Client: The site I want an antibody Fv to cover, on an archaeal protein of the ribosomal L7Ae/L30e/S12e/Gadd45 family, mixes exposed glutamates with small hydrophobic patches. How does a binder satisfy both?

Consultant: Burying a carboxylate costs it its water, so it needs a partner in return, while the hydrophobic patches need a close fit. Every structure and binding effect we discuss is a model's prediction, with no assay behind it.

Client: The target sequence is: MPKNQIDSVSGEIKKLLKSKRLIIGTQRTLKGLKEGKLQRVYVSSNCPASVRQDIAHYVRIHPVEIVEMEQPNEDVGVLCKKPFLISVLGLLKEGTA

The starting Fv is: VH: EVQLQESGPSLVKPSQTLSLTCSVTGDLVMVYAWSWIRKFPGNKLEYMGYIRVGDITYYHPSLKSRISITRDTSKNQYYLQLNSVTTEDTATYYCARETGQYWGQGTSVTVSS VL: DIVLTQSPATLSVTPGDSVSLSCRASQSIRSYLHWYQQKSHESPRLLIKYASQSLSGIPSRFSGSGSGTDFTLSINSVETEDFGMYFCQQRYSEPKTFGGGTKLEIK

Co-folded model of the target and the binder:
């Protein structure tokens, strides 16, 4: 993706890739969300409705930012430099208490 | 179910400030990103900008000197302020969740003396 | 700014006809294009996201195609509730921009 035509969320993900705080994938992110370990969840533009519903359910109990990406899961995979589709990412809280 | 509702004056005088409120139910303002869009007479749509978590904003370059988008997460509301309006700012103003799936009903604003 | 040119400006049809609406971008926007319907006195309604992705609650007679610079919204067998304005929106680069719209009206 061209640098100057990428939304601010894409730039944010690129920086976070090196942080070890970025959980990749639906199952790991949902687990982190259930355990209260996340401060933010990212969803691809084509994230399945059932997954969106699961995320929304836990966020209503304990509010966590949901970032709706412009990118479909193919492009999120490319953004994260992974050979697979990525529908969901999770950002771990700093210094998990 | 997500619902958005615009409120504010329908008439504003030139050189004054237009202030609009979007009240949100069914979603949390603190969780998502939220935008303002307006439709001019003649069916021309303009994306004005957004606000997201951390009070991070984006503004259309043509409006940057006179627009402000803010939020109050305790009231589950976000706001548009447009300074120094002219008759060219006459439009229907919409609030929307940034994805484009949920829109308010729109509020008609006329700028006239 | 990326300019979106919609054609035709007005399309007059009889219910039951199948139609295609065009949106052309001034530069490649890949598939980052939404289609909206707006009827009189209503808010815009998202019909198609990202060029071709369907949405729950939108009739299957609506479909989108294209990538790069040329995009099409297709309506198979227009129904009376389909008359109104149609807008495309690019989400590839800021500022996000809309096309000028196509009015779909009864012949």
């Amino acid at each position: 993706m061209p640098k100057n035509q990428i939304d601010s969320v894409s730039g944010e993900i690129k920086k976070l890739l090196k942080s070890k705080r970025l959980i990749i994938g639906t199952q790991r992110t949902l687990k982190g969300l259930k355990e209260g370990k996340l401060q933010r969840v990212y969803v691809s533009s084509n994230c399945p409705a059932s997954v969106r519903q699961d995320i929304a359910h836990y966020v209503r109990i304990h509010p966590v930012e949901i970032v709706e990406m412009e990118q479909p899961n193919e492009d999120v995979g490319v953004l994260c430099k992974k050979p697979f589709l990525i529908s969901v990412l999770g950002l771990l809280k700093e210094g998990t208490a | 179910e997500v619902q958005l509702q615009e409120s504010g004056p329908s008439l504003v005088k030139p050189s004054q400030t237009l202030s609009l409120t979007c009240s949100v139910t069914g979603d949390l303002v603190m969780v998502y990103a939220w935008s303002w869009i307006r439709k001019f007479p003649g069916n021309k749509l303009e994306y004005m900008g957004y606000i997201r978590v951390g009070d991070i904003t984006y503004y259309h370059p043509s409006l940057k000197s006179r627009i402000s988008i803010t939020r109050d997460t305790s009231k589950n509301q976000y706001y548009l302020q447009l300074n120094s309006v002219t008759t060219e700012d006459t439009a229907t103003y919409y609030c929307a969740r940034e994805t484009g799936q949920y829109w308010g009903q729109g509020t008609s604003v006329t700028v006239s003396s | 700014d990326i300019v979106l040119t919609q054609s035709p400006a007005t399309l007059s049809v009889t219910p039951g006809d199948s139609v295609s609406l065009s949106c052309r971008a001034s530069q490649s926007i890949r598939s980052y294009l939404h289609w909206y319907q707006q009827k009189s006195h209503e808010s815009p309604r998202l019909l198609i996201k990202y060029a071709s992705q369907s949405l729950s609650g939108i009739p299957s007679r609506f479909s989108g195609s294209g990538s790069g610079t040329d995009f099409t919204l297709s309506i198979n067998s227009v129904e009376t509730e389909d008359f109104g304005m149609y807008f495309c929106q690019q989400r590839y680069s800021e500022p996000k921009t809309f096309g000028g719209g196509t009015k779909l009206e009864i012949k």

Numbering runs sequentially along each chain. Where does the Fv sit?

Consultant: The heavy chain lies along the target's Glu65 to Glu68 strand and reaches its Val59 and Pro63. The light chain covers the target's Glu70 loop, Asp75 and N-terminal stretch. This design is our baseline until a mutant beats it.

Client: Does light S93D enhance binding to the target?

Consultant: No, predicted binding is unaltered. In CDR-L3, Ser93 rests against the target's Gln5, whereas aspartate forms a salt bridge with its Lys3. A pair so near the chain's end may be too exposed to add much.

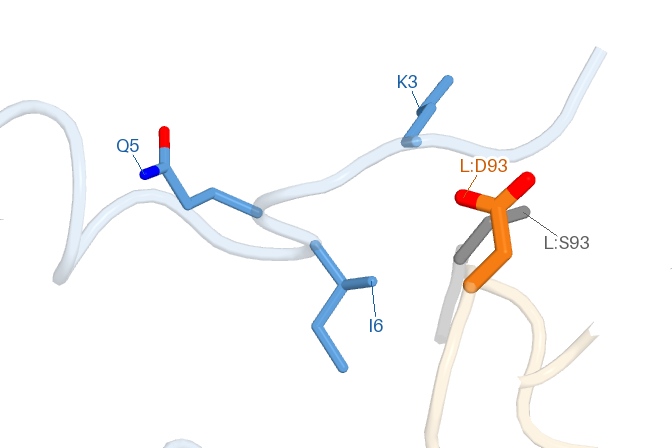
Light S93D beside the target's Lys3, Gln5 and Ile6, with the old side chain gray, the new one orange and target residues blue. In every panel, a dashed line is a polar contact in that particular model; the text counts only contacts that most of the models share.

Client: Rate heavy V53I + light Y50T as positive, negative or null for affinity.

Consultant: Null, most likely, by prediction. In CDR-H2, isoleucine leans on the target's Glu65 as valine does. In CDR-L2, threonine gives up the tyrosine's hydrogen bonds to the target's Glu70 and only grazes that area. Light Gln53 gains a hydrogen bond to the target's Ser45, while light Lys96 loses its salt bridge to Glu70. Gains and losses may cancel.

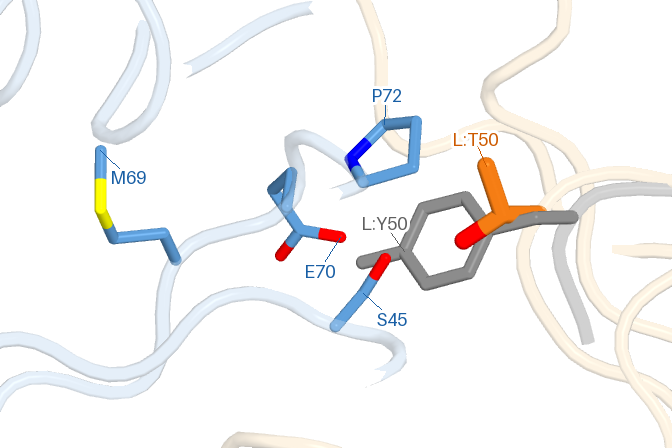
Light Y50T with the target's Ser45, Glu70 and Pro72.

Client: Does light Y32Q + Y92K compromise binding relative to the baseline?

Consultant: Yes, the model says it does. Light Tyr32, in CDR-L1, lies against the target's Glu70 and Gln71 and hydrogen-bonds to its Asp75; glutamine makes only a bond to the Glu70 backbone. Light Tyr92 touches the target's Pro2, while lysine finds no lasting partner. Lost aromatic surface is a plausible cause, but this mutant cannot divide the blame.

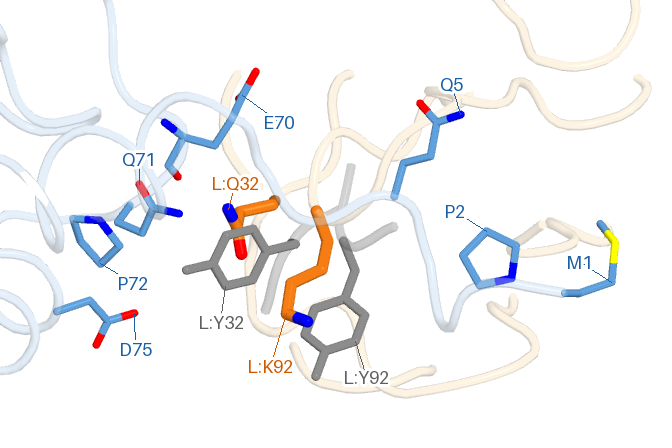
Light Y32Q + Y92K with the target's Pro2, Glu70, Gln71 and Asp75.

Client: Weaker or stronger: the binder with heavy L28R + light S93G?

Consultant: Neither, as modelled. In CDR-H1, arginine sits against the target's Pro63 as leucine does, presumably using its hydrocarbon stem. Glycine drops the light chain's contact with the target's Gln5, and heavy Tyr50 loses its hydrogen bond to the target's Ser8, with no evident net cost.

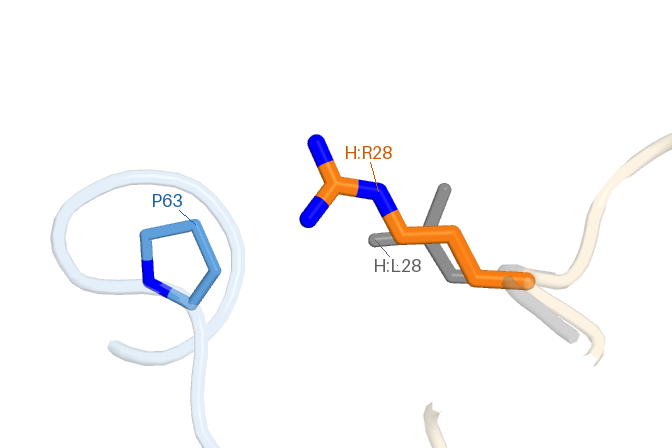
Heavy L28R next to the target's Pro63.

Client: Briefly: light Y92T and binding?

Consultant: No predicted effect. The ring's contact with the target's Pro2 gives way to a faint touch on its Gln5, and the light Lys96 salt bridge lapses. This ring seems dispensable, which points suspicion at light Y32Q in the earlier pair without proving it.

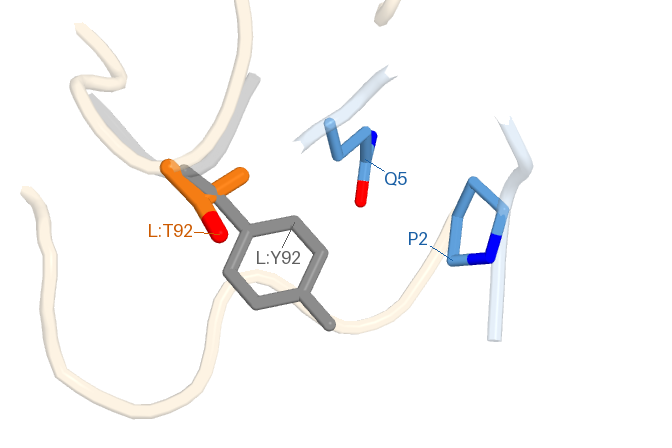
Light Y92T near the target's Pro2 and Gln5.

Client: I only have budget for mutants that improve binding. Does heavy V31M + light R91L qualify?

Consultant: It doesn't; predicted binding falls sharply. Heavy Val31 nestles against the target's Val59 and Ile66 and makes a backbone hydrogen bond with Ile66. Light Arg91, in CDR-L3, forms a salt bridge with the target's Glu70. The mutant cannot be placed reliably on the target, so its contacts are unknown. A longer side chain could crowd the first spot and leucine cannot pair with a carboxylate, so either substitution could be responsible.

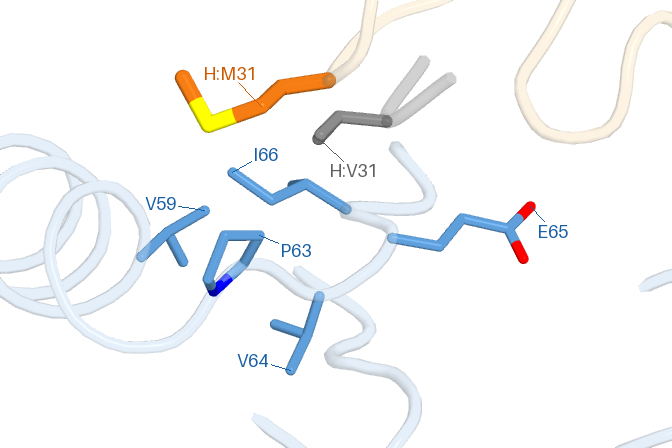
Heavy V31M with the target's Val59, Pro63 and Ile66.

Client: Does light Q27N enhance binding?

Consultant: No, it is expected to stay the same. Neither amide holds a contact with the target from this CDR-L1 position, so shortening the side chain has little to disturb.

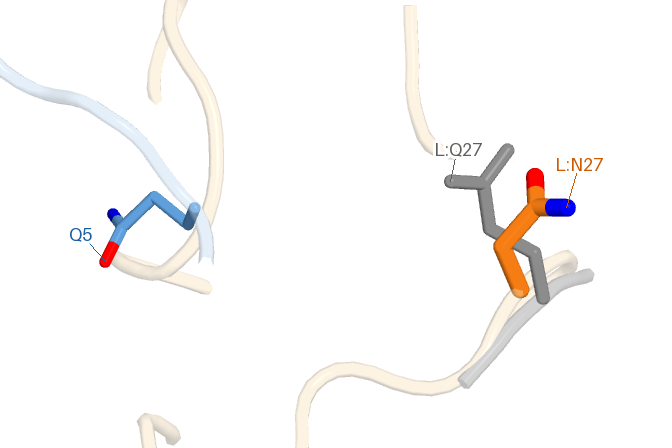
Light Q27N and the target's Gln5.

Client: How would you rate heavy E98Q for affinity: positive, negative or null?

Consultant: Positive, most likely, on the predictions. Heavy Glu98, in CDR-H3, puts a negative charge near the target's Glu70. Glutamine is similar in shape but neutral, and merely brushes the target's Glu68 and Glu70. With no substantial new contact, the gain probably comes from relieving repulsion. This mutant becomes the baseline.

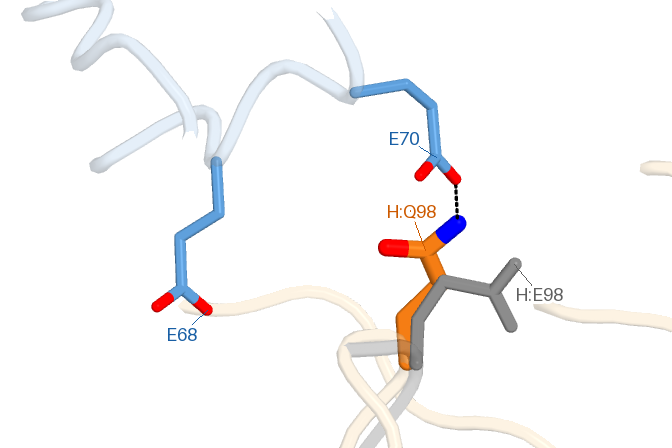
Heavy E98Q facing the target's Glu68 and Glu70.

Client: Does heavy Y32L compromise binding against that baseline?

Consultant: Yes, it is predicted to. This CDR-H1 tyrosine covers the target's Ile66 and Glu68. Leucine reaches the same residues, but heavy Leu28 leaves the target's Pro63, and light Tyr50 shifts from the target's Ser45 toward Pro72 and Asp75. I infer that a flat ring seats the Fv on the strand better than a branched chain does.

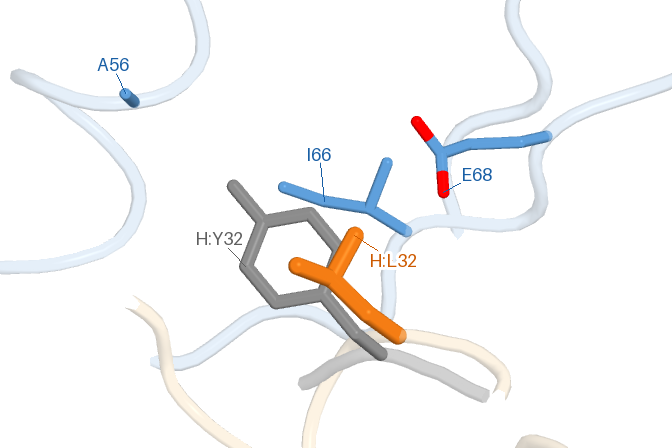
Heavy Y32L over the target's Ile66 and Glu68.

Client: Is the binder weaker or stronger with light Y50V?

Consultant: Stronger, in the model. Valine gives up the tyrosine's packing and hydrogen bonds at the target's Glu70 and just skims its Ser45, while heavy Arg52 gains a hydrogen bond to the target's Ser8. The local contacts don't explain the gain. A smaller residue may let the Fv settle differently, though similarly sized threonine brings no benefit when paired with heavy V53I. The valine joins the baseline.

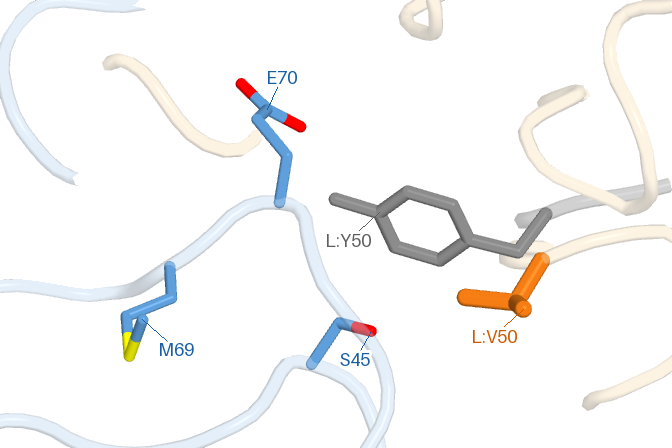
Light Y50V with the target's Ser45, Met69 and Glu70.

Client: In brief, heavy V53Y and binding?

Consultant: A predicted improvement. In the current baseline, heavy Val53 touches the target's Arg40 and Glu65; tyrosine rests on Glu65 alone. A broad ring may cover that glutamate's hydrocarbon portion better than valine or isoleucine can, although the contacts themselves don't establish that. The substitution is carried forward.

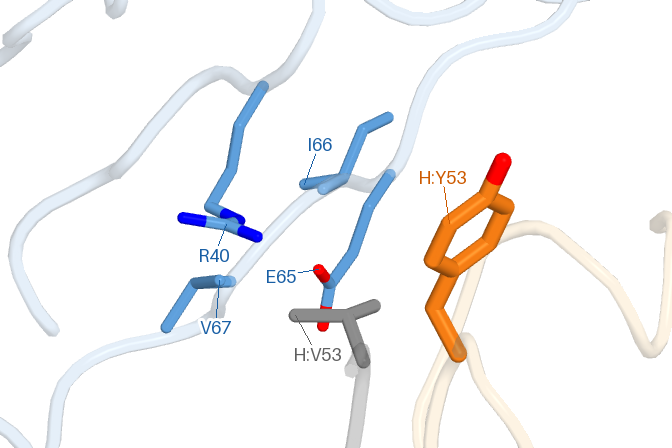
Heavy V53Y beside the target's Arg40 and Glu65.

Client: My budget covers only gains in binding. Does heavy V31F qualify?

Consultant: It doesn't; computed binding drops steeply. Phenylalanine keeps the valine's contacts with the target's Val59 and Ile66, backbone hydrogen bond included, and also reaches its Pro63. But heavy Leu28 and Met30 both lose Pro63, and light Tyr32 loses the target's Pro72. The ring seems too bulky and displaces its neighbours, a reading that also fits the earlier mutant with methionine here.

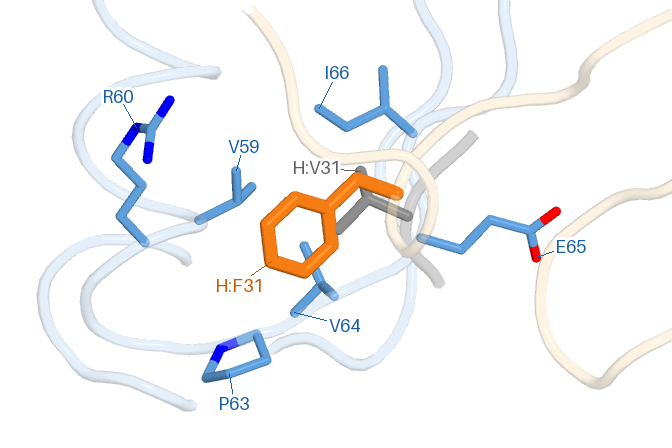
Heavy V31F among the target's Val59, Pro63 and Ile66.

Client: Does heavy Y32F + G54K enhance binding?

Consultant: Yes, it is predicted to, and both substitutions enter the baseline. Phenylalanine keeps the ring on the target's Ile66 and Glu68, without the hydroxyl. Position 54, in CDR-H2, has no persistent target contact as glycine or lysine, and light Gln53 loses its touch on the target's Asn46. A less polar ring could help, as could extra positive charge near an acidic surface, but neither substitution is seen alone.

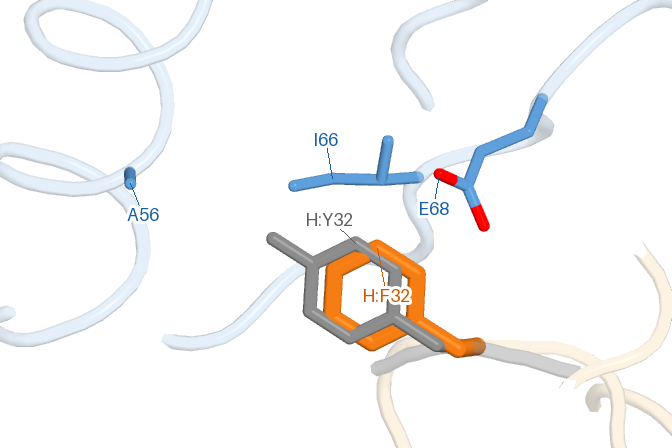
Heavy Y32F against the target's Ile66 and Glu68.

Client: Positive, negative or null for affinity: light Y92H?

Consultant: The prediction is most likely null. Light Tyr92 now lies on the target's Ile6, whereas histidine hardly reaches its Asp7. Nearby, light Glu94 gains packing and a backbone hydrogen bond with the target's Gln5. As with threonine, contacts along this stretch appear interchangeable.

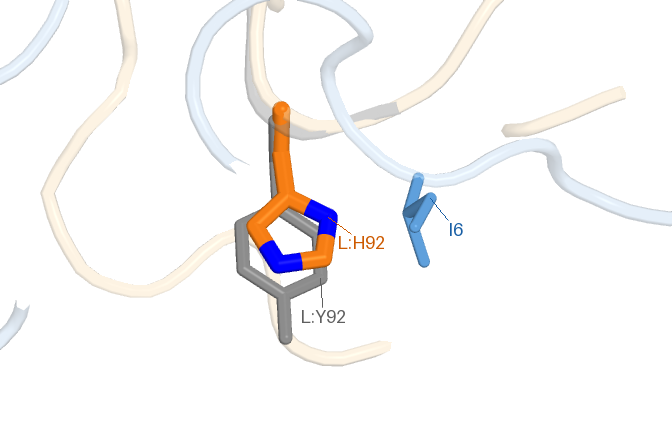
Light Y92H near the target's Ile6.

Client: Does heavy R97Y compromise binding relative to the baseline?

Consultant: Yes, severely, according to the model. Heavy Arg97, in CDR-H3, forms a salt bridge with the target's Glu68, which tyrosine scarcely contacts. Heavy Arg52 also loses its salt bridge to the target's Glu12. The likely problem is that Glu68 sits in the interface with no countercharge.

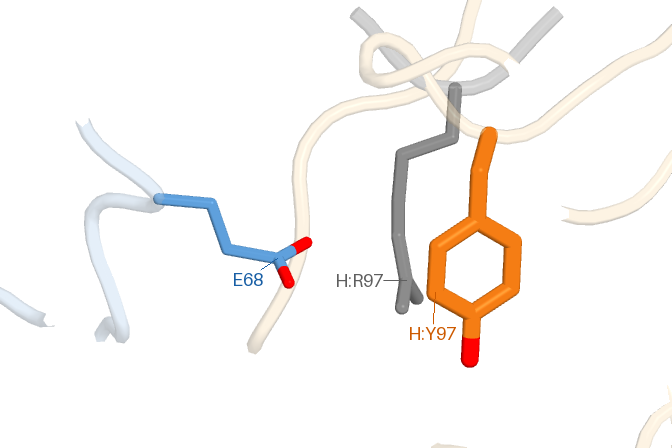
Heavy R97Y with the target's Glu68.

Client: Weaker or stronger with heavy F32K + T99Y?

Consultant: Much weaker, by prediction. Lysine keeps the ring's contact with the target's Ile66 but not with its Glu68. In CDR-H3, tyrosine replaces the threonine's packing on Glu68 with a hydrogen bond, and heavy Gln98 and Gln101 also bond to that residue. Meanwhile heavy Val31 slips from the target's Ile66 to Glu65. New hydrogen bonds apparently cannot repay the disturbed packing, though either substitution could be the cause.

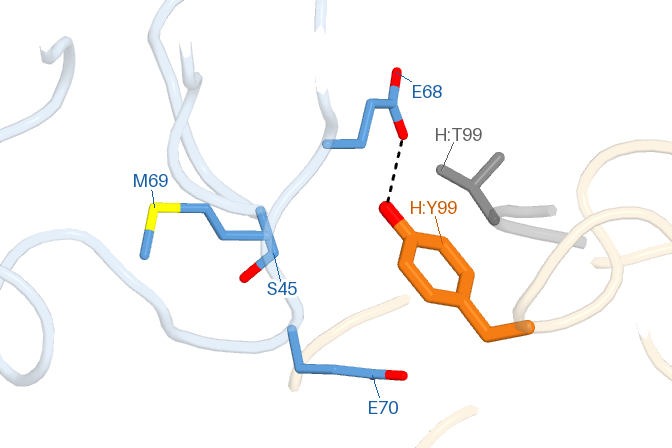
Heavy T99Y with the target's Glu68, Met69 and Glu70.

Client: Briefly, what does heavy Y53F do to binding?

Consultant: No effect is expected. Both rings rest on the target's Glu65, which suggests that the tyrosine's advantage over valine lies in the ring, with little owed to the hydroxyl. The baseline keeps tyrosine.

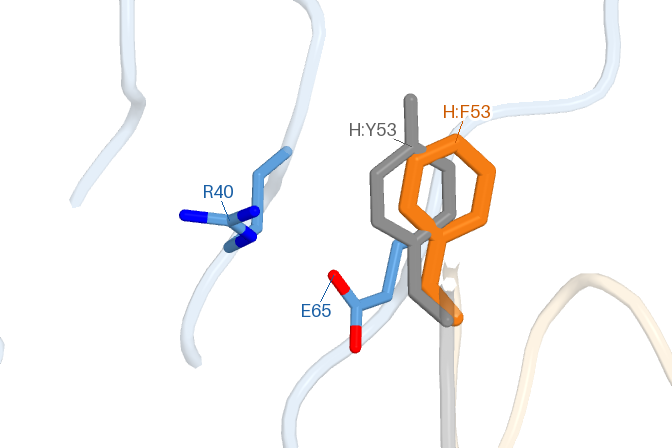
Heavy Y53F beside the target's Arg40 and Glu65.

Client: I can fund only mutants that improve binding. Does light R91N qualify?

Consultant: It doesn't; modelled binding goes down. Asparagine still touches the target's Glu70, but offers a neutral hydrogen bond in place of the arginine's salt bridge. Light Lys96 picks up a salt bridge to Glu70 without making up the loss. Arginine's charge and reach both seem useful here, consistent with the earlier leucine mutant.

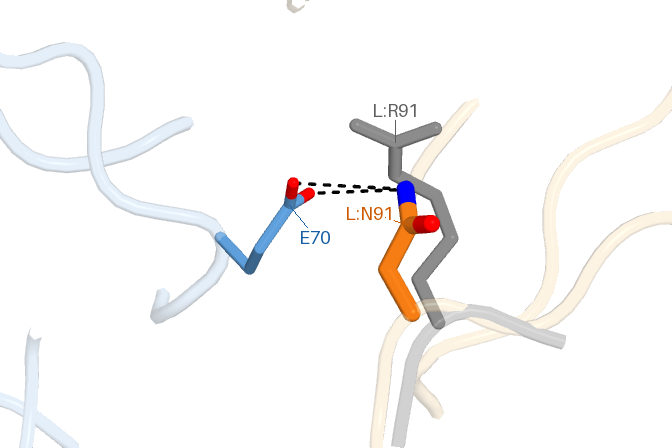
Light R91N next to the target's Glu70.

Client: Which design comes out best overall?

Consultant: The one carrying heavy Y32F + V53Y + G54K + E98Q and light Y50V. It is predicted to bind far better than the starting Fv, and its interface is modelled with confidence. Its sequence is: VH: EVQLQESGPSLVKPSQTLSLTCSVTGDLVMVFAWSWIRKFPGNKLEYMGYIRYKDITYYHPSLKSRISITRDTSKNQYYLQLNSVTTEDTATYYCARQTGQYWGQGTSVTVSS VL: DIVLTQSPATLSVTPGDSVSLSCRASQSIRSYLHWYQQKSHESPRLLIKVASQSLSGIPSRFSGSGSGTDFTLSINSVETEDFGMYFCQQRYSEPKTFGGGTKLEIK

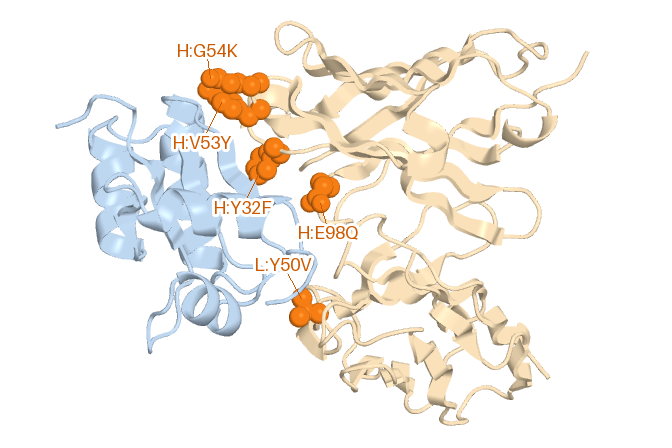
The whole final complex, with the target pale blue, the binder pale orange and side chains that differ from the start as orange spheres.

Client: So what does this target want from a binder?

Consultant: The predictions favor arginines at heavy 97 and light 91, paired with the target's Glu68 and Glu70, and neutral glutamine over glutamate at heavy 98. Heavy Arg52 and light Arg30 also pair with acidic target residues, though no mutant tests them.

For packing, they favor compact valine at heavy 31 against the target's Val59 and Ile66, a ring at heavy 32 over its Ile66 and Glu68, and another at heavy 53 on its Glu65. Light 50 does best as valine, which ends up against the target's Pro72, and light Tyr32 is probably worth keeping. Heavy 28 and light 27, 92 and 93 look tolerant but offer no gain.

They argue against bulk at heavy 31, negative charge near the target's Glu70, and giving up an anchoring salt bridge or close packing for neutral hydrogen bonds.